# Fitting a minibinder to a RelE/ParE family toxin

The surface this binder covers is largely helical, with a patch of hydrophobic and acidic side chains bordered by arginines. It belongs to a bacterial RelE/ParE family toxin from a type II toxin-antitoxin system. The 90-residue minibinder meets it mainly through helix 4, with further contacts from helices 1 and 3.

Target sequence: MIMSRVFRTRSFNRSTRRSSLTDRALCRAVVEMRQGLIDADIGGGLLKKRVALPGRGKRGSARVIVATKVGRYWFFLFCYEKSARATISSVERDALQLYASEFLGMSPAQLDRAVICGELQEICHDKDG

Starting binder: SRSLEIQRKAAAIIEKNVDKLDDPEAIKLFKELIKLVKAPKMDLDKSEEIIRKLEEVLPDDGELKQQVYLFLAYVVVRKRREQEAAEAAQ

Structure prediction before any mutation:
């Protein structure tokens, strides 16, 4: 049986609002994205997904930029709120694609080492799905 | 090489945005960071220090703060690739 491996990058952790965005919401977002429920496919393995922020209602959603490798590996790269900005520029998309390419090229052993050294944080273990 | 190309593109993104700053300290920090990125051997500790200082002076929701985060992430990933290459050579 093949399980998805899901990671938060150091960049994502720095970009997240510390009050509301939970690993559970991210893991649910992965389930939805596997079923094709995305806001945009921005190329280079990058997807944009809206994630609701608890307690924020109709105003409160975060946008997450996620890289995926054939739906088995998922990397949360960056997070922003609509109130801070409406979209990602083409320059930013190109930078995110370069950033994503490093993680999408890692072997499972390289991923495990990246978790040990703190570059990645693995989430969505077993019962998160 | 692919690593060098990524480094050049990241530096170019930062260089193109430096004119948007009103803060002389931020401009100085960006120029120093670009020098470090272009050096034959990047001083990653100094680069991270400069990025932390930029995080303090740049607006939270500014396009430049986002670029700093992306560049920091690239620097860290490149450091890991260098470490893994050194391990493979043993």
């Amino acid at each position: 049986m093949i399980m998805s491996r899901v990671f938060r990058t150091r960049s994502f952790n720095r970009s997240t609002r510390r009050s509301s965005l939970t690993d559970r919401a991210l893991c649910r977002a992965v389930v939805e994205m596997r079923q094709g429920l995305i806001d945009a496919d921005i190329g280079g393995g990058l997807l944009k997904k809206r994630v609701a922020l608890p307690g924020r209602g109709k105003r409160g959603s975060a946008r997450v930029i996620v890289a995926t490798k054939v739906g088995r590996y998922w990397f949360f790269l960056f997070c922003y709120e609509k109130s801070a900005r409406a979209t990602i520029s083409s320059v930013e998309r190109d930078a995110l694609q370069l950033y994503a390419s490093e993680f999408l090229g890692m072997s499972p052993a390289q991923l495990d080492r990246a978790v040990i050294c703190g570059e990645l944080q693995e989430i969505c273990h077993d019962k998160d799905g | 090489s692919r690593s060098l190309e990524i480094q050049r593109k990241a530096a170019a993104i930062i260089e193109k945005n430096v004119d948007k700053l009103d803060d002389p300290e931020a401009i100085k920090l960006f120029k120093e960071l670009i020098k470090l990125v272009k050096a034959p051997k990047m001083d990653l500790d100094k680069s991270e220090e400069i990025i932390r200082k930029l995080e303090e002076v740049l607006p939270d929701d500014g396009e430049l703060k986002q670029q700093v985060y992306l560049f920091l992430a690239y620097v860290v990933v490149r450091k890991r690739r260098e470490q893994e290459a050194a391990e493979a050579a043993q």

All structures and binding changes here are computational predictions, unconfirmed by measurement. Each binder mutant is made from, and compared with, the template, meaning the best design so far.

## Around the target's arginine-rich edge

Q: What does Y69F do?

A: The predicted effect is strongly positive, and this mutant becomes the template. Without its hydroxyl, the ring only grazes target R14, on which it previously rested. The binder resettles, bringing its E55 against R14 and its R2 against target L98, so the benefit may come from the overall fit.

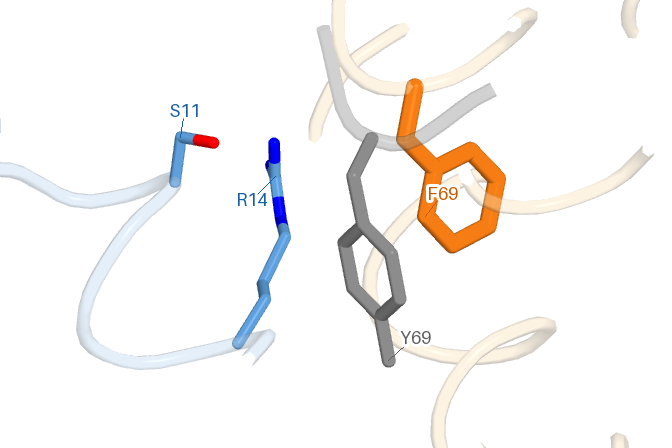
Y69F near target S11 and R14, with the old side chain gray, the new one orange and target residues blue. In every panel, a dashed line is a polar contact in that particular model; only those that persist from model to model count as bonds in the text.

Q: How does E55W fare?

A: The calculation strongly disfavors it. Tryptophan still lies against target R14, but loses glutamate's salt bridge to it and a backbone hydrogen bond with target R17 as the binder shifts. Bulk seems a poor substitute for negative charge here.

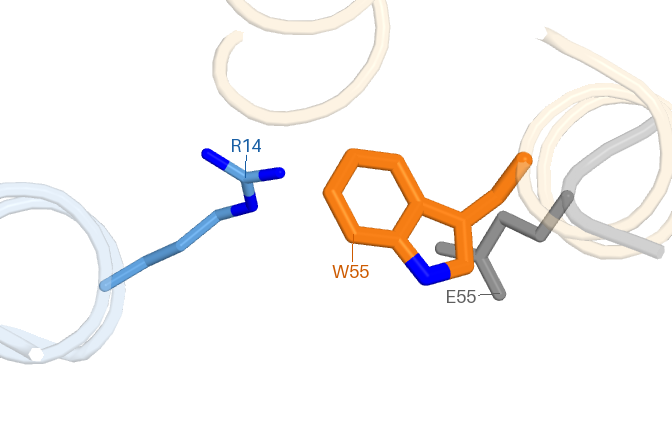
E55W beside target R14, with the old binder overlaid on the new pose.

Q: What follows from D61G/K65R?

A: The predicted effect is neutral, so the template stays. Glycine drops a faint contact with target A84, while position 65 trades one like-charged neighbor, target R17, for another, R14. The binder sits differently, but repulsion probably persists.

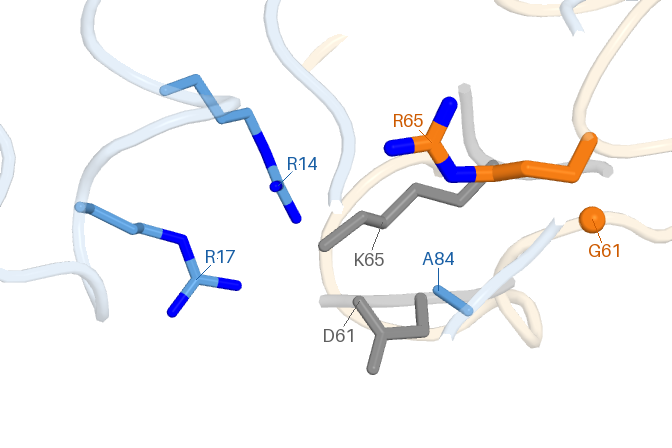
D61G/K65R with target R14, R17 and A84.

Q: Does K46R matter?

A: By the model, this mutant is far less likely to bind. Neither side chain holds a contact with the target. Binder R2 leaves target L98 and binder E55 loses its hydrogen bond with target R17, but nothing at position 46 explains why.

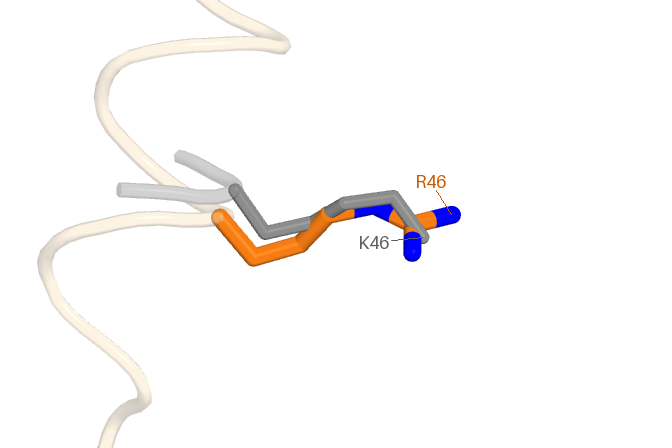
K46R, with the old binder overlaid on the new pose and no target residue nearby.

## The hydrophobic patch and its rim

Q: What happens with Y74L?

A: The predicted effect is strongly negative. Tyrosine spans target L98, Y99 and E102, whereas leucine touches A95, L98 and Y99. The smaller side chain apparently lacks the reach to cover this stretch of helix.

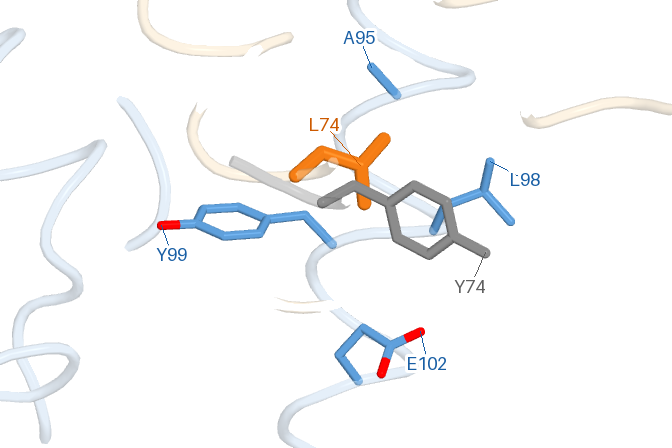
Y74L against target A95, L98, Y99 and E102.

Q: How does Q66N compare?

A: It is about as likely to bind, by the model, and is not kept. The shorter amide stays against target F78 and moves its hydrogen bond from target R85 to E92. A new salt bridge from binder R80 to target E119 may offset helix 1's lost contacts with target L98.

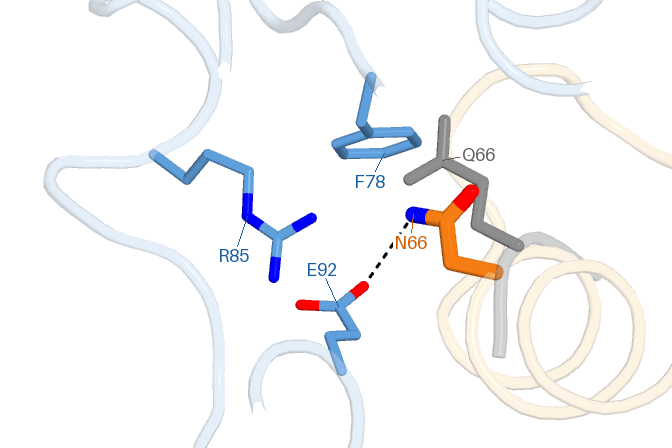
Q66N among target F78, R85 and E92.

Q: What does the charge reversal E55K do?

A: It is heavily disfavored by the calculation. Lysine keeps none of glutamate's contacts with target R14 and R17, and the binder moves. Like the tryptophan mutant, this suggests that these arginines need an acidic partner.

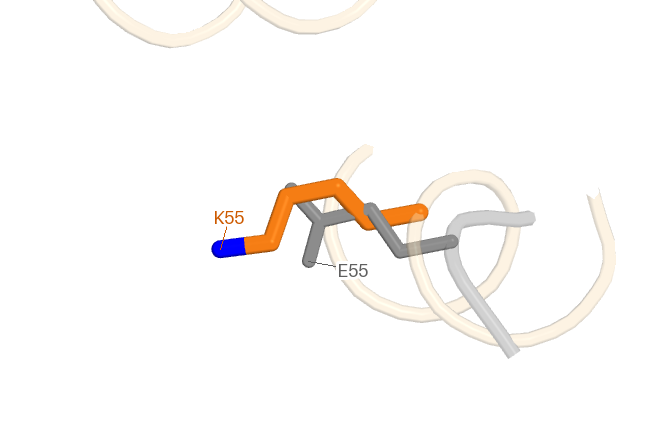
E55K, with the old binder overlaid on the new pose and no target residue in range.

Q: And E63N?

A: Its predicted effect is negative. Glutamate only brushes target E92, while asparagine hydrogen-bonds to target R85. Losses elsewhere, at target L98, R17 and R18, may outweigh the new bond.

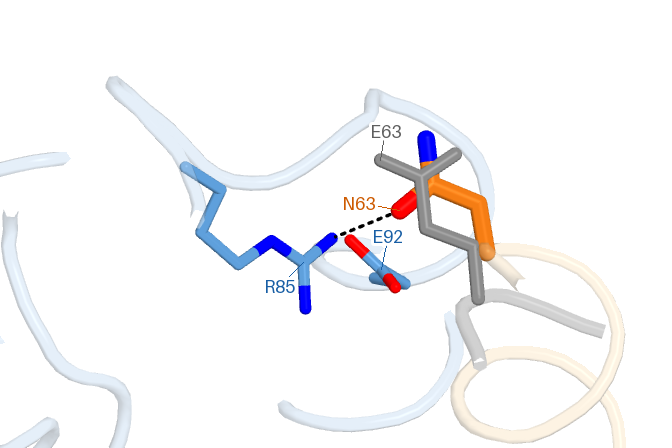
E63N near target R85 and E92.

Q: What comes of L58P/Y74L?

A: The model makes binding much less likely. Position 58 swaps a glancing contact with target R18 for equally faint ones with R14 and R17, position 74 again loses target E102, and the binder shifts. Y74L alone is already costly, so proline's share is unclear.

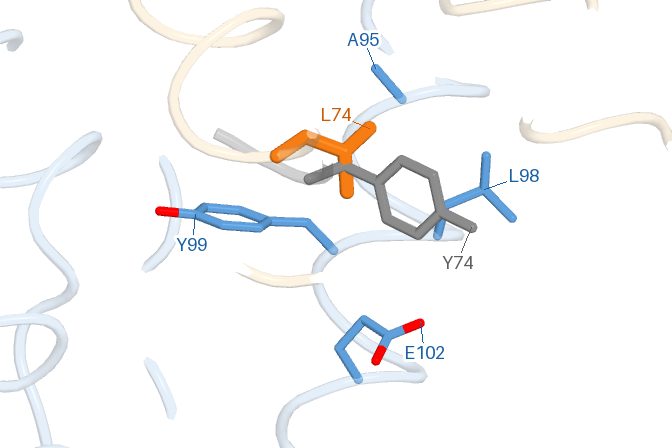
The Y74L mutation of this pair, with target A95, L98, Y99 and E102.

Q: How does E48D fare?

A: The calculation disfavors it. Aspartate keeps the salt bridge to target R10 and escapes the like charge of target E119. However, binder R2 and I6 both leave target L98, which may cost more than that relief provides.

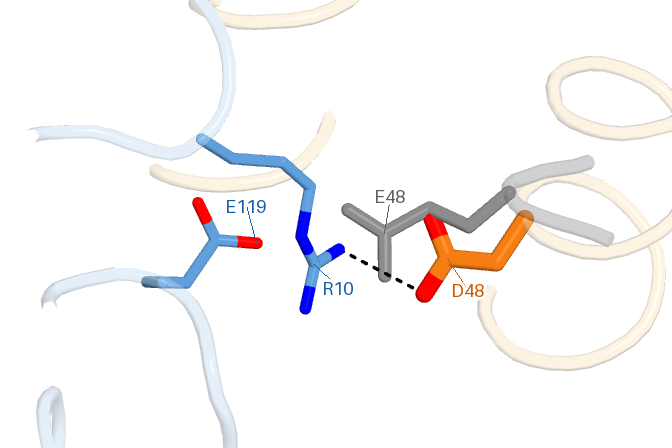
E48D with target R10 and E119.

Q: What is the effect of Q66F?

A: The predicted effect is negative. Phenylalanine nestles against target I65, F78 and R85 but cannot make glutamine's hydrogen bond. The binder shifts and loses contacts with target L98 and R10, perhaps to make room for the ring.

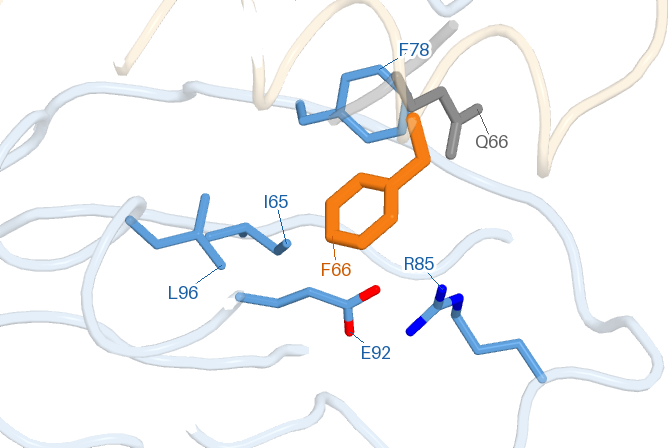
Q66F among target I65, F78, R85, E92 and L96.

Q: What about D60E, in the loop before helix 4?

A: This mutant is less likely to bind, by the model. Both acids form a salt bridge with target R18, but only aspartate also lies snugly against it. Length seems to matter as well as charge.

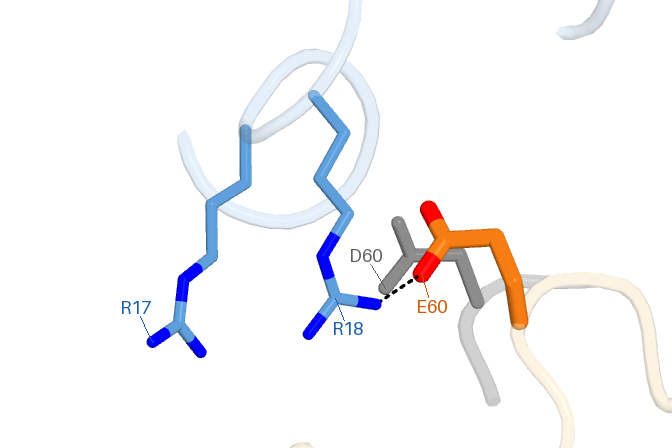
D60E beside target R17 and R18.

Q: How does E63D turn out?

A: It is strongly disfavored by the calculation. Aspartate gains a salt bridge to target R85 but sits near the negative target E92, and binder E48 loses its bridge to target R10. Both shorter residues tried at position 63 engage R85 without benefit, and repulsion may explain aspartate's larger penalty.

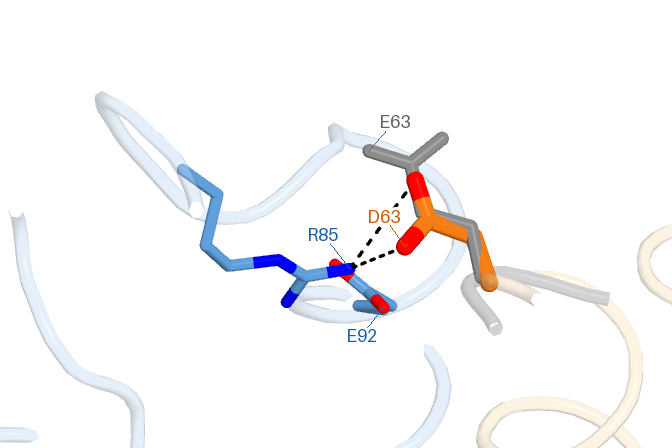
E63D with target R85 and E92.

## Across binder helices 1, 3 and 4

Q: What does R52D/Q66N bring?

A: The predicted effect is positive, and both mutations join the template. Arginine 52 has no stable partner on the target, whereas aspartate forms a salt bridge with target R14. Binder N66 rests against target F78 and E92, giving up the bond to R85. Since Q66N alone is neutral, the gain probably comes from R52D or from the combination.

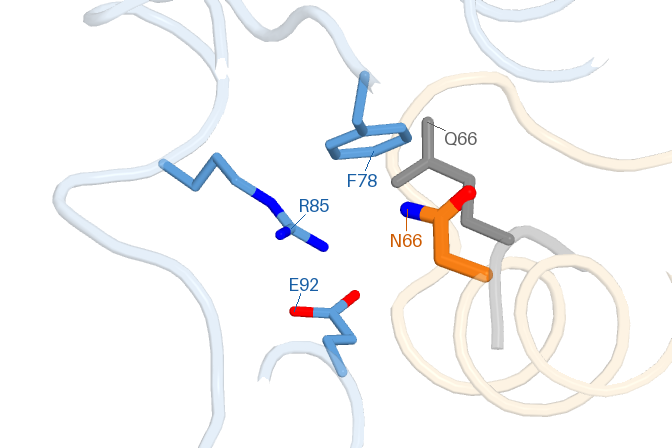
The Q66N mutation of this pair, with target F78, R85 and E92.

Q: How does Y74L behave on this template?

A: Again the calculation strongly disfavors it. Leucine retains target L98 and Y99 but misses E102, and binder R81 loses its hydrogen bond to the backbone of target G105. The repeat strengthens the case for tyrosine's reach.

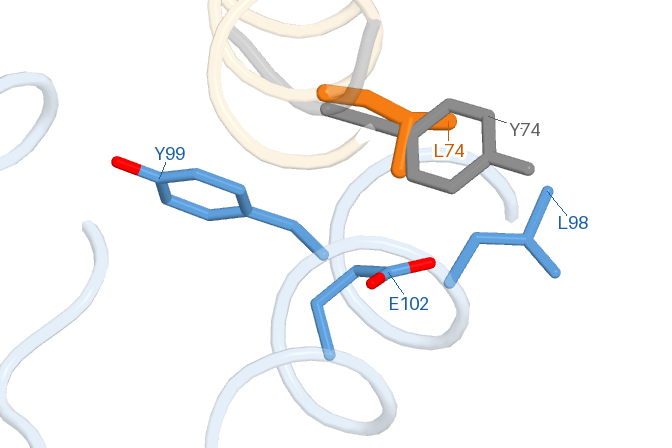
Y74L against target L98, Y99 and E102.

Q: What results from D52Q/R81N?

A: Binding is far less likely, by the model. Glutamine forfeits the salt bridge to target R14. Binder R81 pairs with the charge of target E102, touches M106 and bonds to the backbone of E102 and G105, while asparagine only hydrogen-bonds to E102. Either mutation could be responsible.

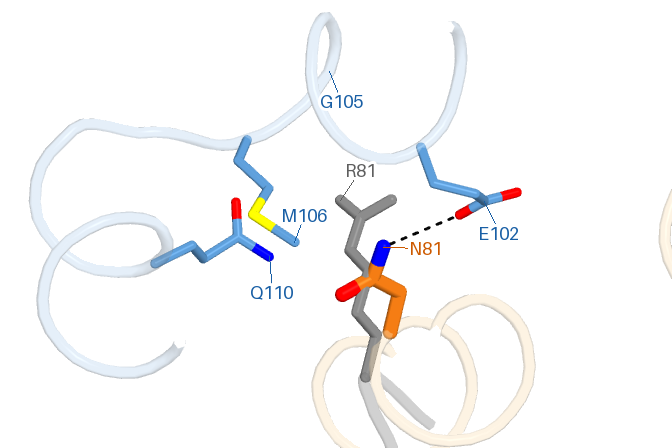
R81N with target E102, G105, M106 and Q110.

Q: Does A10I change anything?

A: It is favored by the calculation and enters the template. Neither residue has a lasting target contact, though binder N66 gains a hydrogen bond to target E92 and binder E63 no longer crowds that acid. The larger side chain may act indirectly, by adjusting how the binder's helices fit together.

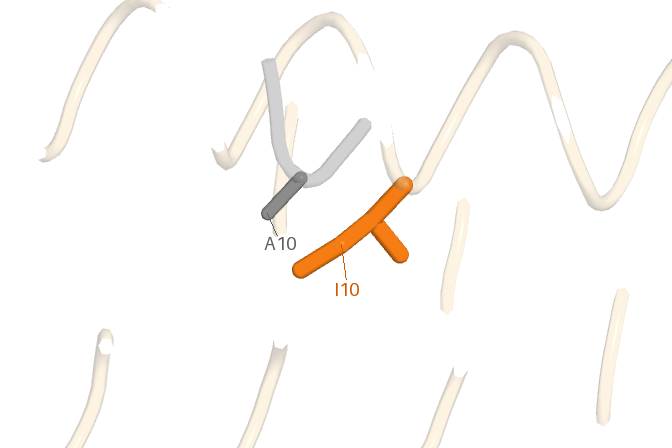
A10I, with no target residue close enough to draw.

Q: How does V77M compare?

A: The predicted effect is large and negative. Methionine touches the same target residues as valine: Y99, E102, F103 and E119. Binder R81 loses its bond to target G105, which hints at crowding, but the contacts do not fully explain the penalty.

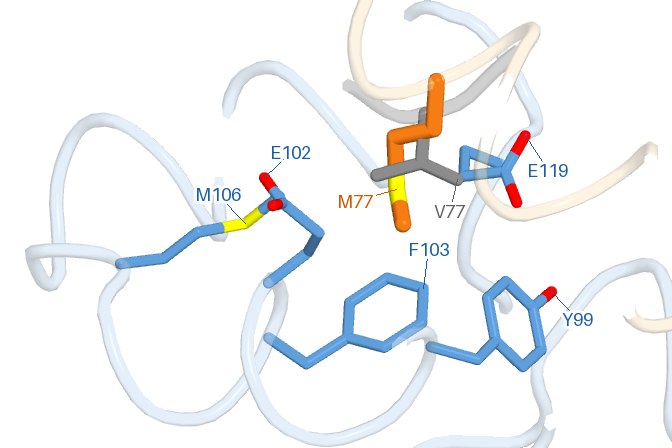
V77M among target Y99, E102, F103, M106 and E119.

Q: What happens with R2I/R78E?

A: The calculation strongly disfavors it and cannot place the binder reliably, so the new contacts are unknown. In the template, R2 leans on target L98 and R78 forms a salt bridge with target E102. Glutamate could repel E102, but neither mutation is tested alone.

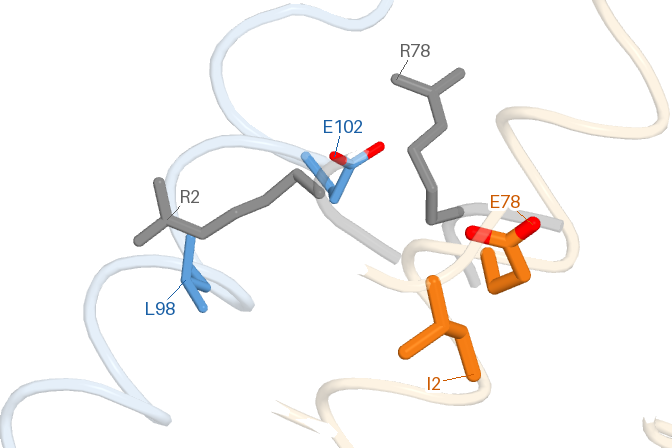
R2I/R78E with target L98 and E102.

## The whole interface

The best design carries A10I/R52D/Q66N/Y69F and, by the model, is far more likely to bind than the starting binder.

Final binder: SRSLEIQRKIAAIIEKNVDKLDDPEAIKLFKELIKLVKAPKMDLDKSEEIIDKLEEVLPDDGELKNQVFLFLAYVVVRKRREQEAAEAAQ

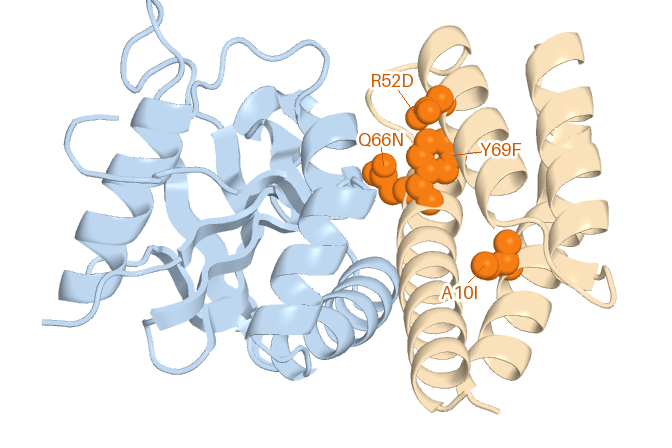
The final complex, with the target pale blue, the binder pale orange and the mutated side chains as orange spheres.

The predictions favor a binder whose helix 4 covers the hydrophobic patch with L70, F71, a long aromatic Y74 and a compact V77, while its R78 and R81 pair with target E102. Acids at binder positions 48, 52, 55 and 60 suit target R10, R14, R17 and R18, with glutamate preferred at 48 and aspartate at 60. The binder also does best with phenylalanine at 69, isoleucine at 10 and an amide at 66, and its R2 and I6 remain against target L98.

The calculations argue against removing the acid at binder position 55, shortening 63, placing phenylalanine at 66, shrinking 74 or lengthening 77. They also discourage adding a contact at the expense of those already holding the rest of the interface.